Student: The target is the hydrogenase maturation nickel metallochaperone HypA from Thermoplasmata: MYRIPKEEEIRGVLYKVLRRHGSFSSLSKLRHAILEELKKINEEYTVSIKRTRIIAARAGFVKVDVKKKHGKKKFEKCPVCGGKLREIKNLSLLGKEVVVGYKCELCKYKGKIYEVPVRYSFHLTK

The starting design is a 63-residue minibinder: NEYYDFYELEAIEELKAVIKEFPNKSREKIYQVFYDLTEGEISEKVEKKADEILDEFMKEKNQ

Predicted structure:
Amino acid sequence: MYRIPKEEEIRGVLYKVLRRHGSFSSLSKLRHAILEELKKINEEYTVSIKRTRIIAARAGFVKVDVKKKHGKKKFEKCPVCGGKLREIKNLSLLGKEVVVGYKCELCKYKGKIYEVPVRYSFHLTK
Amino acid sequence: NEYYDFYELEAIEELKAVIKEFPNKSREKIYQVFYDLTEGEISEKVEKKADEILDEFMKEKNQ
Repeated sequence: MYRIPKEEEIRGVLYKVLRRHGSFSSLSKLRHAILEELKKINEEYTVSIKRTRIIAARAGFVKVDVKKKHGKKKFEKCPVCGGKLREIKNLSLLGKEVVVGYKCELCKYKGKIYEVPVRYSFHLTK
Repeated sequence: NEYYDFYELEAIEELKAVIKEFPNKSREKIYQVFYDLTEGEISEKVEKKADEILDEFMKEKNQ
């Protein structure tokens, strides 16, 4: 059997592991550290990669750095925090509006139309 | 990669993590955890890939 902890509990463990380690160079490493701490509370606890990313991105004490590569992938939601994306448009030489990128309404994520996140790093902030 | 979008790749990594966390559980239990953690938001491409990954894992496990 497995249990999914509440967001508040994950956020508390997130702070604890960032205080201890200072930073994590990948989402996988962050999730692993969080999972180890959660299992000390309840051995049946687990947490998804997606939920780890979103909670960390919204926590307020975490700076998320994103490495991007050229790629053609579509996002319906922010690839960092899961928030709403707005199109960034410019006028072409022909006078048409052309989408050139996306920015998140909730966090600082901004990317060009052909940029895809490939790695996250997580740092304790102030 | 080009074939899977960002969220599909994340889901594939989720399944691999579930297998590592619950390696001695049945195929059905592993898939149930995976399905719950992805909140049922799994594309047909990911479902097919998940079956392939689980088929391979179960074959190795039974050797």

How does it sit on the target?

Tutor: Every structure and binding effect here is computed, not measured. On the binder's first helix, F6 and Y7 lie against target F75, E10 forms a salt bridge with target R53, E14 hydrogen-bonds to the backbone of target I49, and E21 pairs with target R31 and K39. On the second helix, K29, V33 and D36 gather around target Y2, while L37 rests against target I4, T46 and S48. In the binder's loops, N1 and Y4 make backbone hydrogen bonds to target K73, and E41 pairs with target K50. This design is our first reference, and any variant predicted to improve on the reference replaces it.

Student: Does F6V leave binding intact?

Tutor: No, it is predicted to impair binding. Binder F6 lies against target F75 and P79. Valine keeps F75 and meets target P117 but loses P79, and binder K29 leaves target Y2. A small branched side chain probably covers this nonpolar patch less well than a ring.

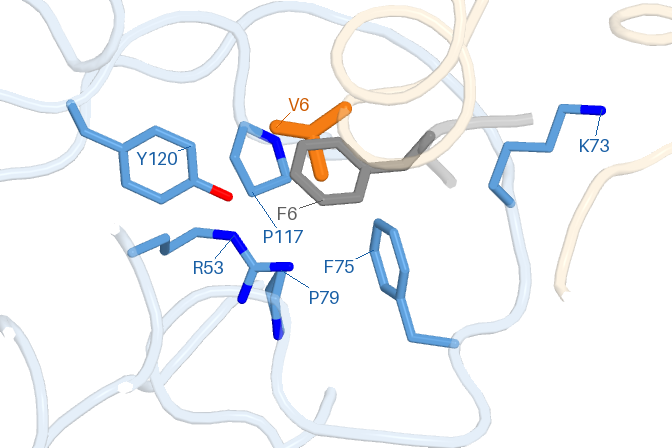
F6V beside target F75, P79 and P117, with the old side chain gray, the new one orange and target residues blue. Each close-up shows one of several predicted models, with close polar atoms joined by dashes; the discussion ignores those that don't recur across predictions.

Student: Does E14A reduce the binder's affinity for the target?

Tutor: Yes, predicted affinity falls sharply. Binder E14 fits against target S48 and I49 and hydrogen-bonds to the I49 backbone. The variant has no reliable modelled placement, so its contacts are unknown. Alanine's side chain is short and cannot accept that bond, which may explain the loss.

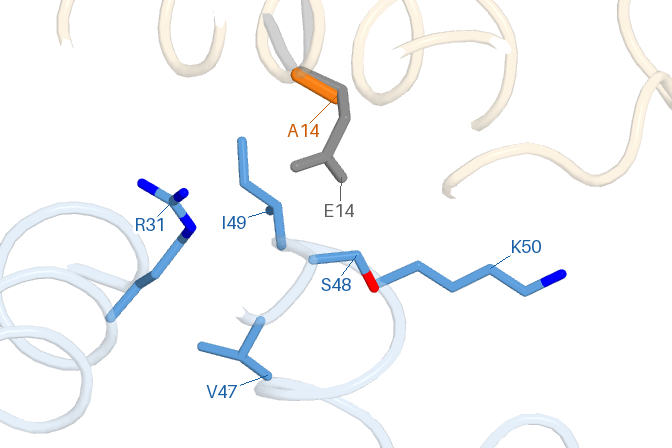
E14A, laid onto the earlier design's pose, near target S48, I49 and K50.

Student: What should E10M do to target engagement?

Tutor: Engagement is expected to be much weaker. Binder E10 lies along target K50 and forms a salt bridge with R53. Methionine has similar reach but no charge, so it plausibly suits this basic patch poorly. That is an inference, since the way this variant would dock is uncertain.

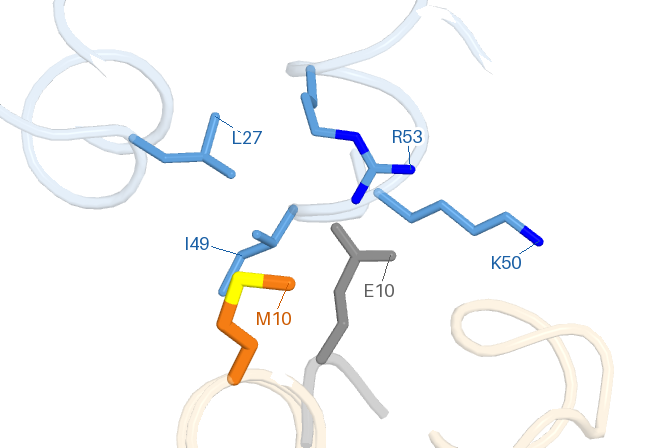
E10M near target I49, K50 and R53.

Student: Is the Y4F variant worse at binding than the reference?

Tutor: Yes, it is predicted to be worse. Y4, in the binder's opening loop, makes a backbone hydrogen bond to target K73. Phenylalanine holds no lasting contact, and binder K29 loses target Y2. The change removes only a side-chain hydroxyl, so any effect on that backbone bond is presumably indirect.

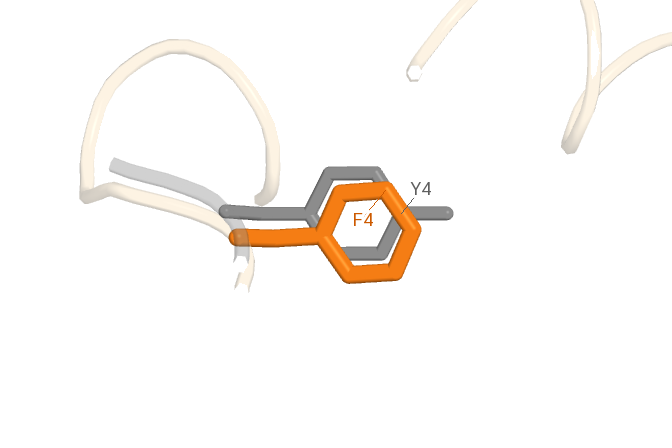
Y4F on the binder, with no target residue close enough to draw.

Student: Would the binder bind better or worse after K25Y?

Tutor: Better, by prediction, so K25Y is carried forward. Lysine in this binder loop has no steady partner on the target, whereas tyrosine brushes target M1, Y2 and E44. Binder F22 also gains contact with target T46, although binder E21 loses its salt bridge to target K39 and binder L37 loses target I4. The ring may help settle the loop near the target's N-terminus.

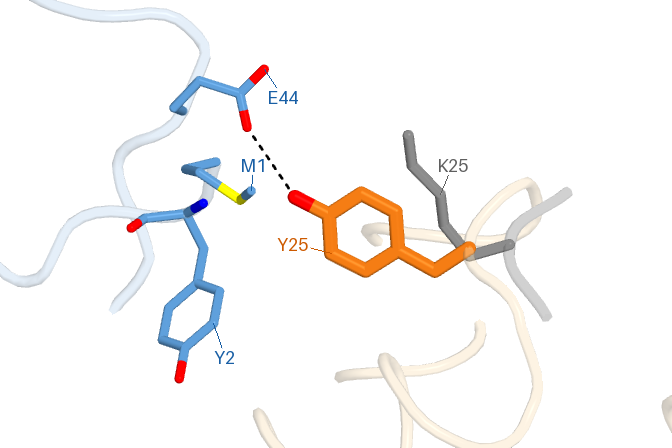
K25Y near target M1, Y2 and E44.

Student: Does adding E47K leave binding intact?

Tutor: Yes, and it improves predicted binding, making K25Y+E47K the reference. Position 47 is on the binder's third helix, where neither side chain keeps in contact with the target. Elsewhere, binder Y7 gains packing against target K77 and a hydrogen bond to the C78 backbone, and binder L37 regains target I4. The contacts don't explain how reversing this charge brings that about.

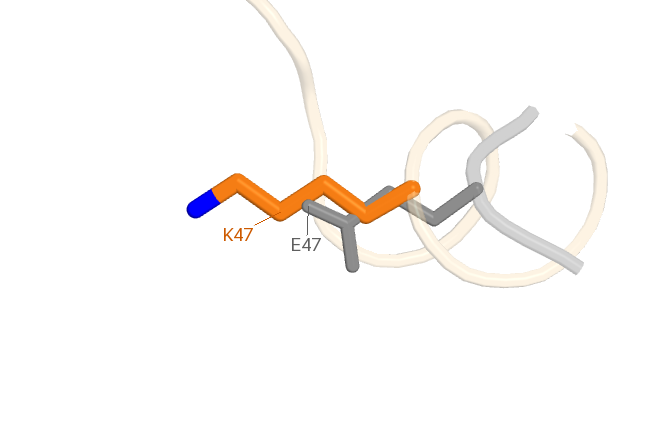
E47K on the binder, with no target residue near enough to show.

Student: Does Y7E reduce affinity?

Tutor: No, predicted affinity stays about the same, and the reference keeps tyrosine. Binder Y7 lies against target F75 and K77 and hydrogen-bonds to the K77 and C78 backbone. Glutamate gives these up and bonds to the backbone of target E76 instead. A polar link to this target loop may matter more than the ring itself.

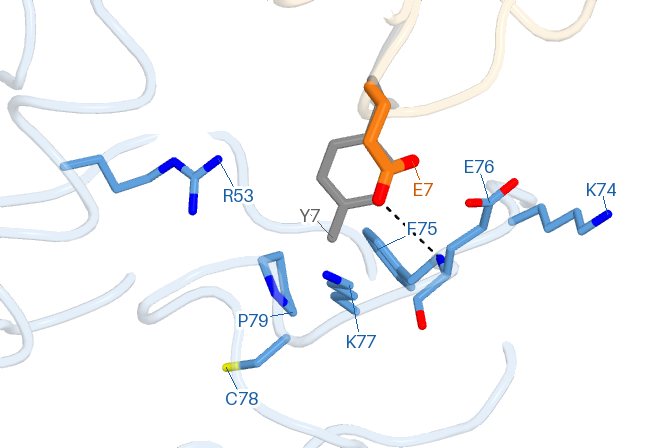
Y7E beside target F75, E76, K77 and C78.

Student: What consequence do you expect from D36V?

Tutor: Probably weaker engagement, as modelled. Binder D36 both touches and hydrogen-bonds to target Y2, while valine only grazes Y2 and I4. Binder D5 and Y7 gain contacts with target K73, but Y7 loses its packing with target K77 and its bond to C78, and binder L37 loses target I4. The missing hydrogen bond to Y2 is a likely cost.

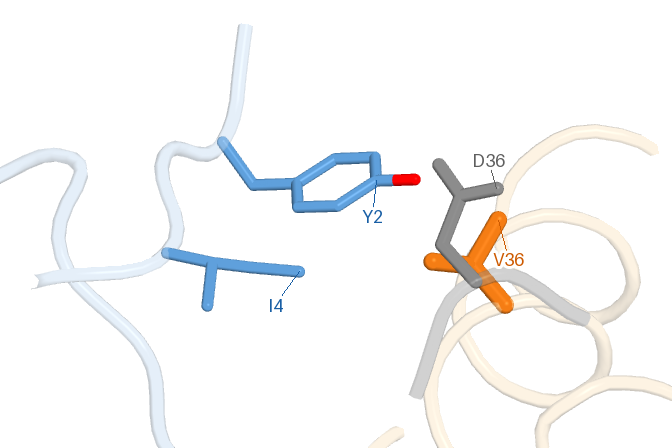
D36V next to target Y2 and I4.

Student: Is the F6E variant a worse binder than the reference?

Tutor: Yes, it is computed to be far worse. In the reference, binder F6 covers target F75 and P79 and shares a backbone hydrogen bond with K74. Glutamate retains only F75. Gains elsewhere, including a salt bridge from binder E39 to target K50, do not make up the difference. A charge seems poorly suited to this nonpolar patch.

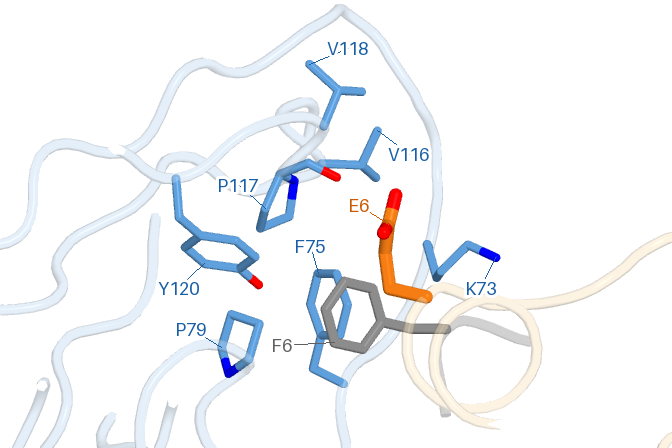
F6E near target F75, P79, P117 and Y120.

Student: Would binding be better or worse after E13D?

Tutor: Worse, according to the prediction. On the binder's first helix, glutamate and aspartate alike only skim target I49, so the contacts don't account for the result. Aspartate is generally less favorable in a helix, which could contribute.

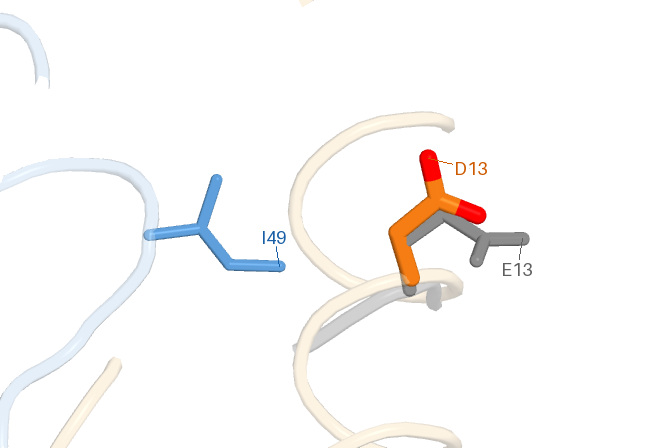
E13D beside target I49.

Student: Does binding stay intact with E10S?

Tutor: No, predicted binding is badly impaired. Serine loses the glutamate's contact with target K50 and its salt bridge to R53, and finds no stable replacement. Binder D5 and Y7 pick up target K73, while Y7 loosens its hold on target K77 and C78. Together with E10M, this suggests that the position needs a negative charge able to reach R53.

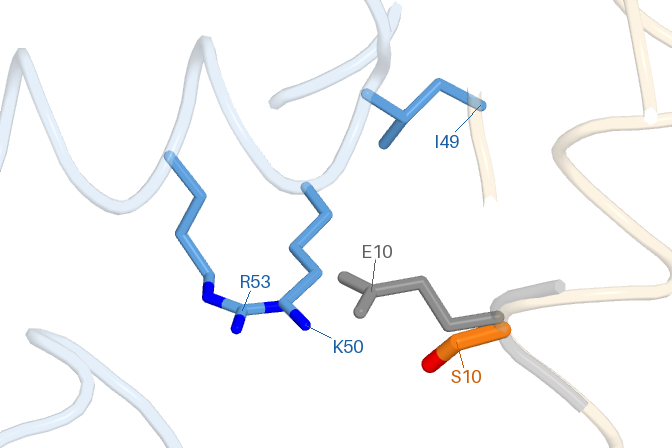
E10S with target I49, K50 and R53.

Student: Does F6D lower affinity for the target?

Tutor: Yes, it greatly lowers predicted affinity. Binder F6 sits against target F75 and P79, but the aspartate variant cannot be placed with confidence. Valine is costly here and both acids are more so, which points to a preference for a large nonpolar side chain.

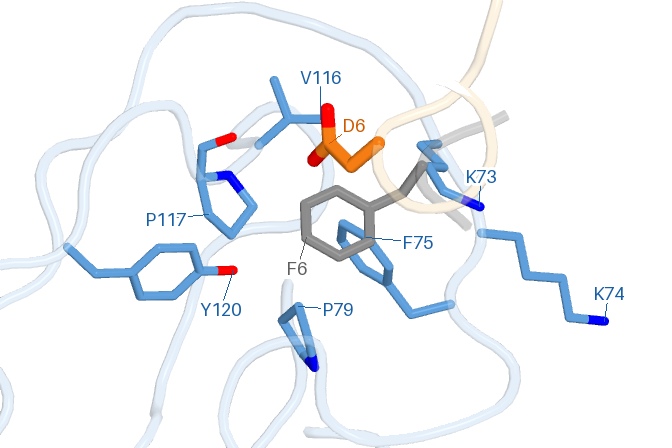
F6D near target K74, F75 and P79.

Student: How should E21Q affect engagement?

Tutor: It is expected to weaken it. Binder E21 forms a salt bridge with target R31, touches L35 and hydrogen-bonds to T46. Glutamine keeps the L35 and T46 contacts and adds a bond to the backbone of target Y45, but loses the salt bridge. Binder Y7 also loses its bond to target C78. Neutral hydrogen bonding apparently does not replace the charge pairing.

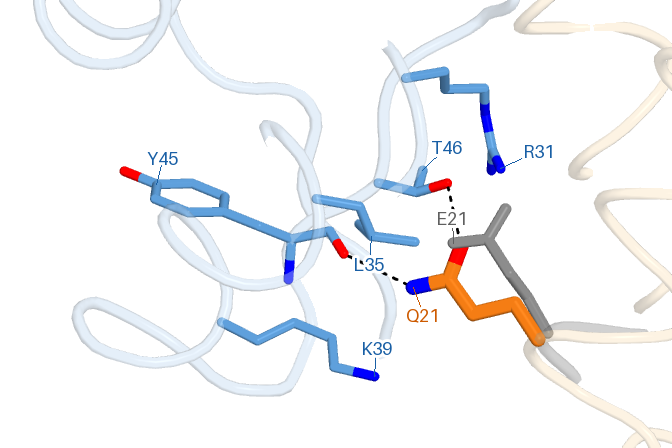
E21Q among target R31, L35, K39, Y45 and T46.

Student: Does the V33I variant bind worse than the reference?

Tutor: Yes, its modelled binding is worse. Both side chains reach from the binder's second helix to target Y2, and binder Y25 even gains a hydrogen bond to the backbone of target M1. The extra bulk may fit less comfortably, but the contacts give no clear explanation.

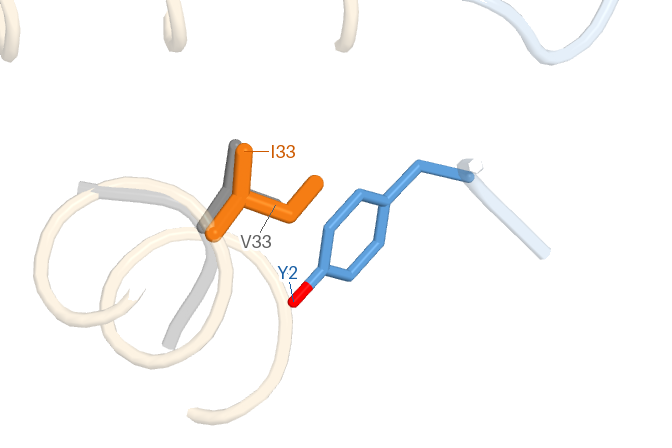
V33I beside target Y2.

Student: Would the binder do better or worse with E14H?

Tutor: Much worse, in the prediction. Binder E14 nestles against target S48 and I49, whereas the histidine variant has no dependable bound arrangement to inspect. Since both a small side chain and a bulky polar one fare badly, the carboxylate's bond to the backbone of target I49 seems important.

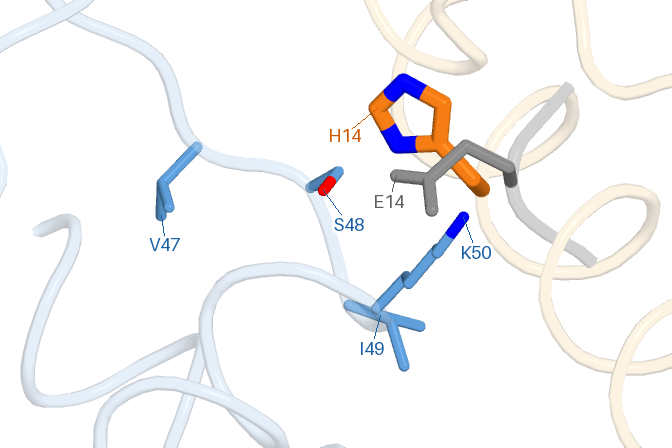
E14H near target V47, S48, I49 and K50.

Student: Does Y7M leave binding intact?

Tutor: No, it is predicted to impair it severely. Methionine makes only glancing contact with target R53, K77 and C78, losing the tyrosine's packing and its hydrogen bonds to the target backbone. New contacts from binder F6 to target Y120 and from binder E10 to target I49 do not compensate. Glutamate is tolerated here and still bonds to that loop, so hydrogen bonding is the likely distinction.

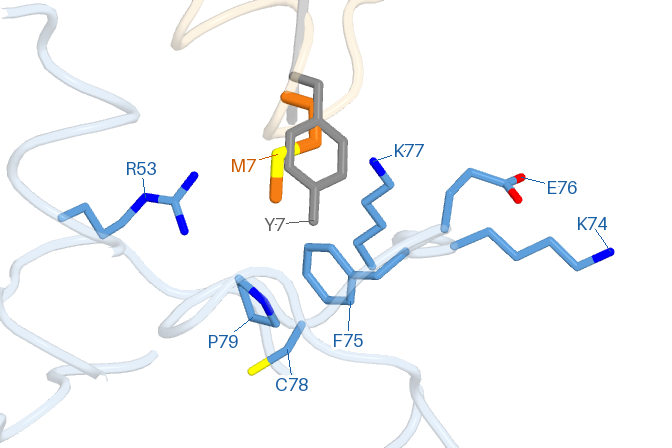
Y7M beside target R53, F75, K77 and C78.

Student: Does L37H reduce the binder's affinity?

Tutor: No, it raises predicted affinity, and the change joins the reference. Leucine, on the binder's second helix, touches target I4 and S48. Histidine gives up I4, lies along target T46, V47 and S48, and hydrogen-bonds to T46. Binder E14 also gains a bond to the backbone of target K50, binder E39 pairs with that lysine, and binder Q32 meets target Y2. A ring that can both pack and hydrogen-bond probably suits this partly polar stretch.

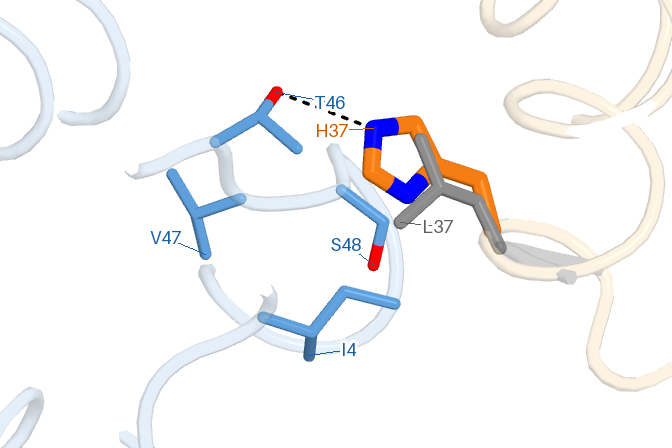
L37H near target I4, T46, V47 and S48.

Student: Which design is best overall?

Tutor: The one carrying K25Y+E47K+L37H. It is predicted to bind far better than the starting design, and its interface is modelled with confidence. Its sequence is: NEYYDFYELEAIEELKAVIKEFPNYSREKIYQVFYDHTEGEISEKVKKKADEILDEFMKEKNQ

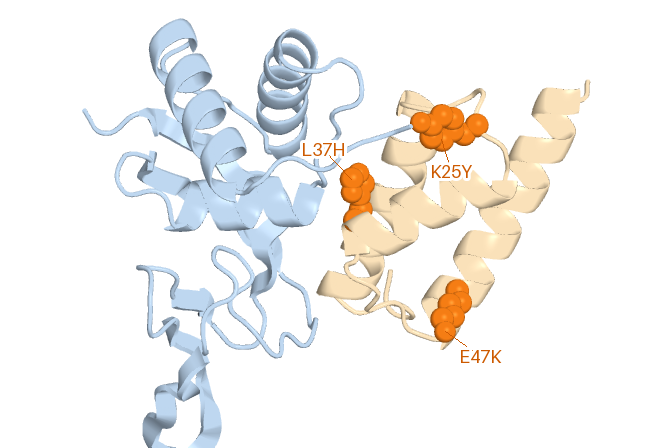
The whole final complex, with the target pale blue, the binder pale orange and the side chains of K25Y+E47K+L37H as orange spheres.

Student: So what does this target want from a binder?

Tutor: The predictions favor glutamates along the binder's first helix: E10 for target R53, E14 for the backbone of target I49 and K50, and E21 for target R31 and K39. They also favor a large nonpolar ring at binder position 6, against target F75 and P79, and a side chain at binder position 7 that can hydrogen-bond to the neighboring target loop.

Around target Y2, they favor tyrosine at binder position 25, a compact valine at 33 and a hydrogen-bonding aspartate at 36. Histidine at binder position 37 suits target T46 to S48. Binder Y4, E13 and K47 are also preferred over the alternatives tried, for reasons the contacts leave open.

The changes most worth avoiding, by prediction, are replacing the glutamate at binder position 10 or 14, putting an acid at 6, and removing the side chain's ability to hydrogen-bond at 7.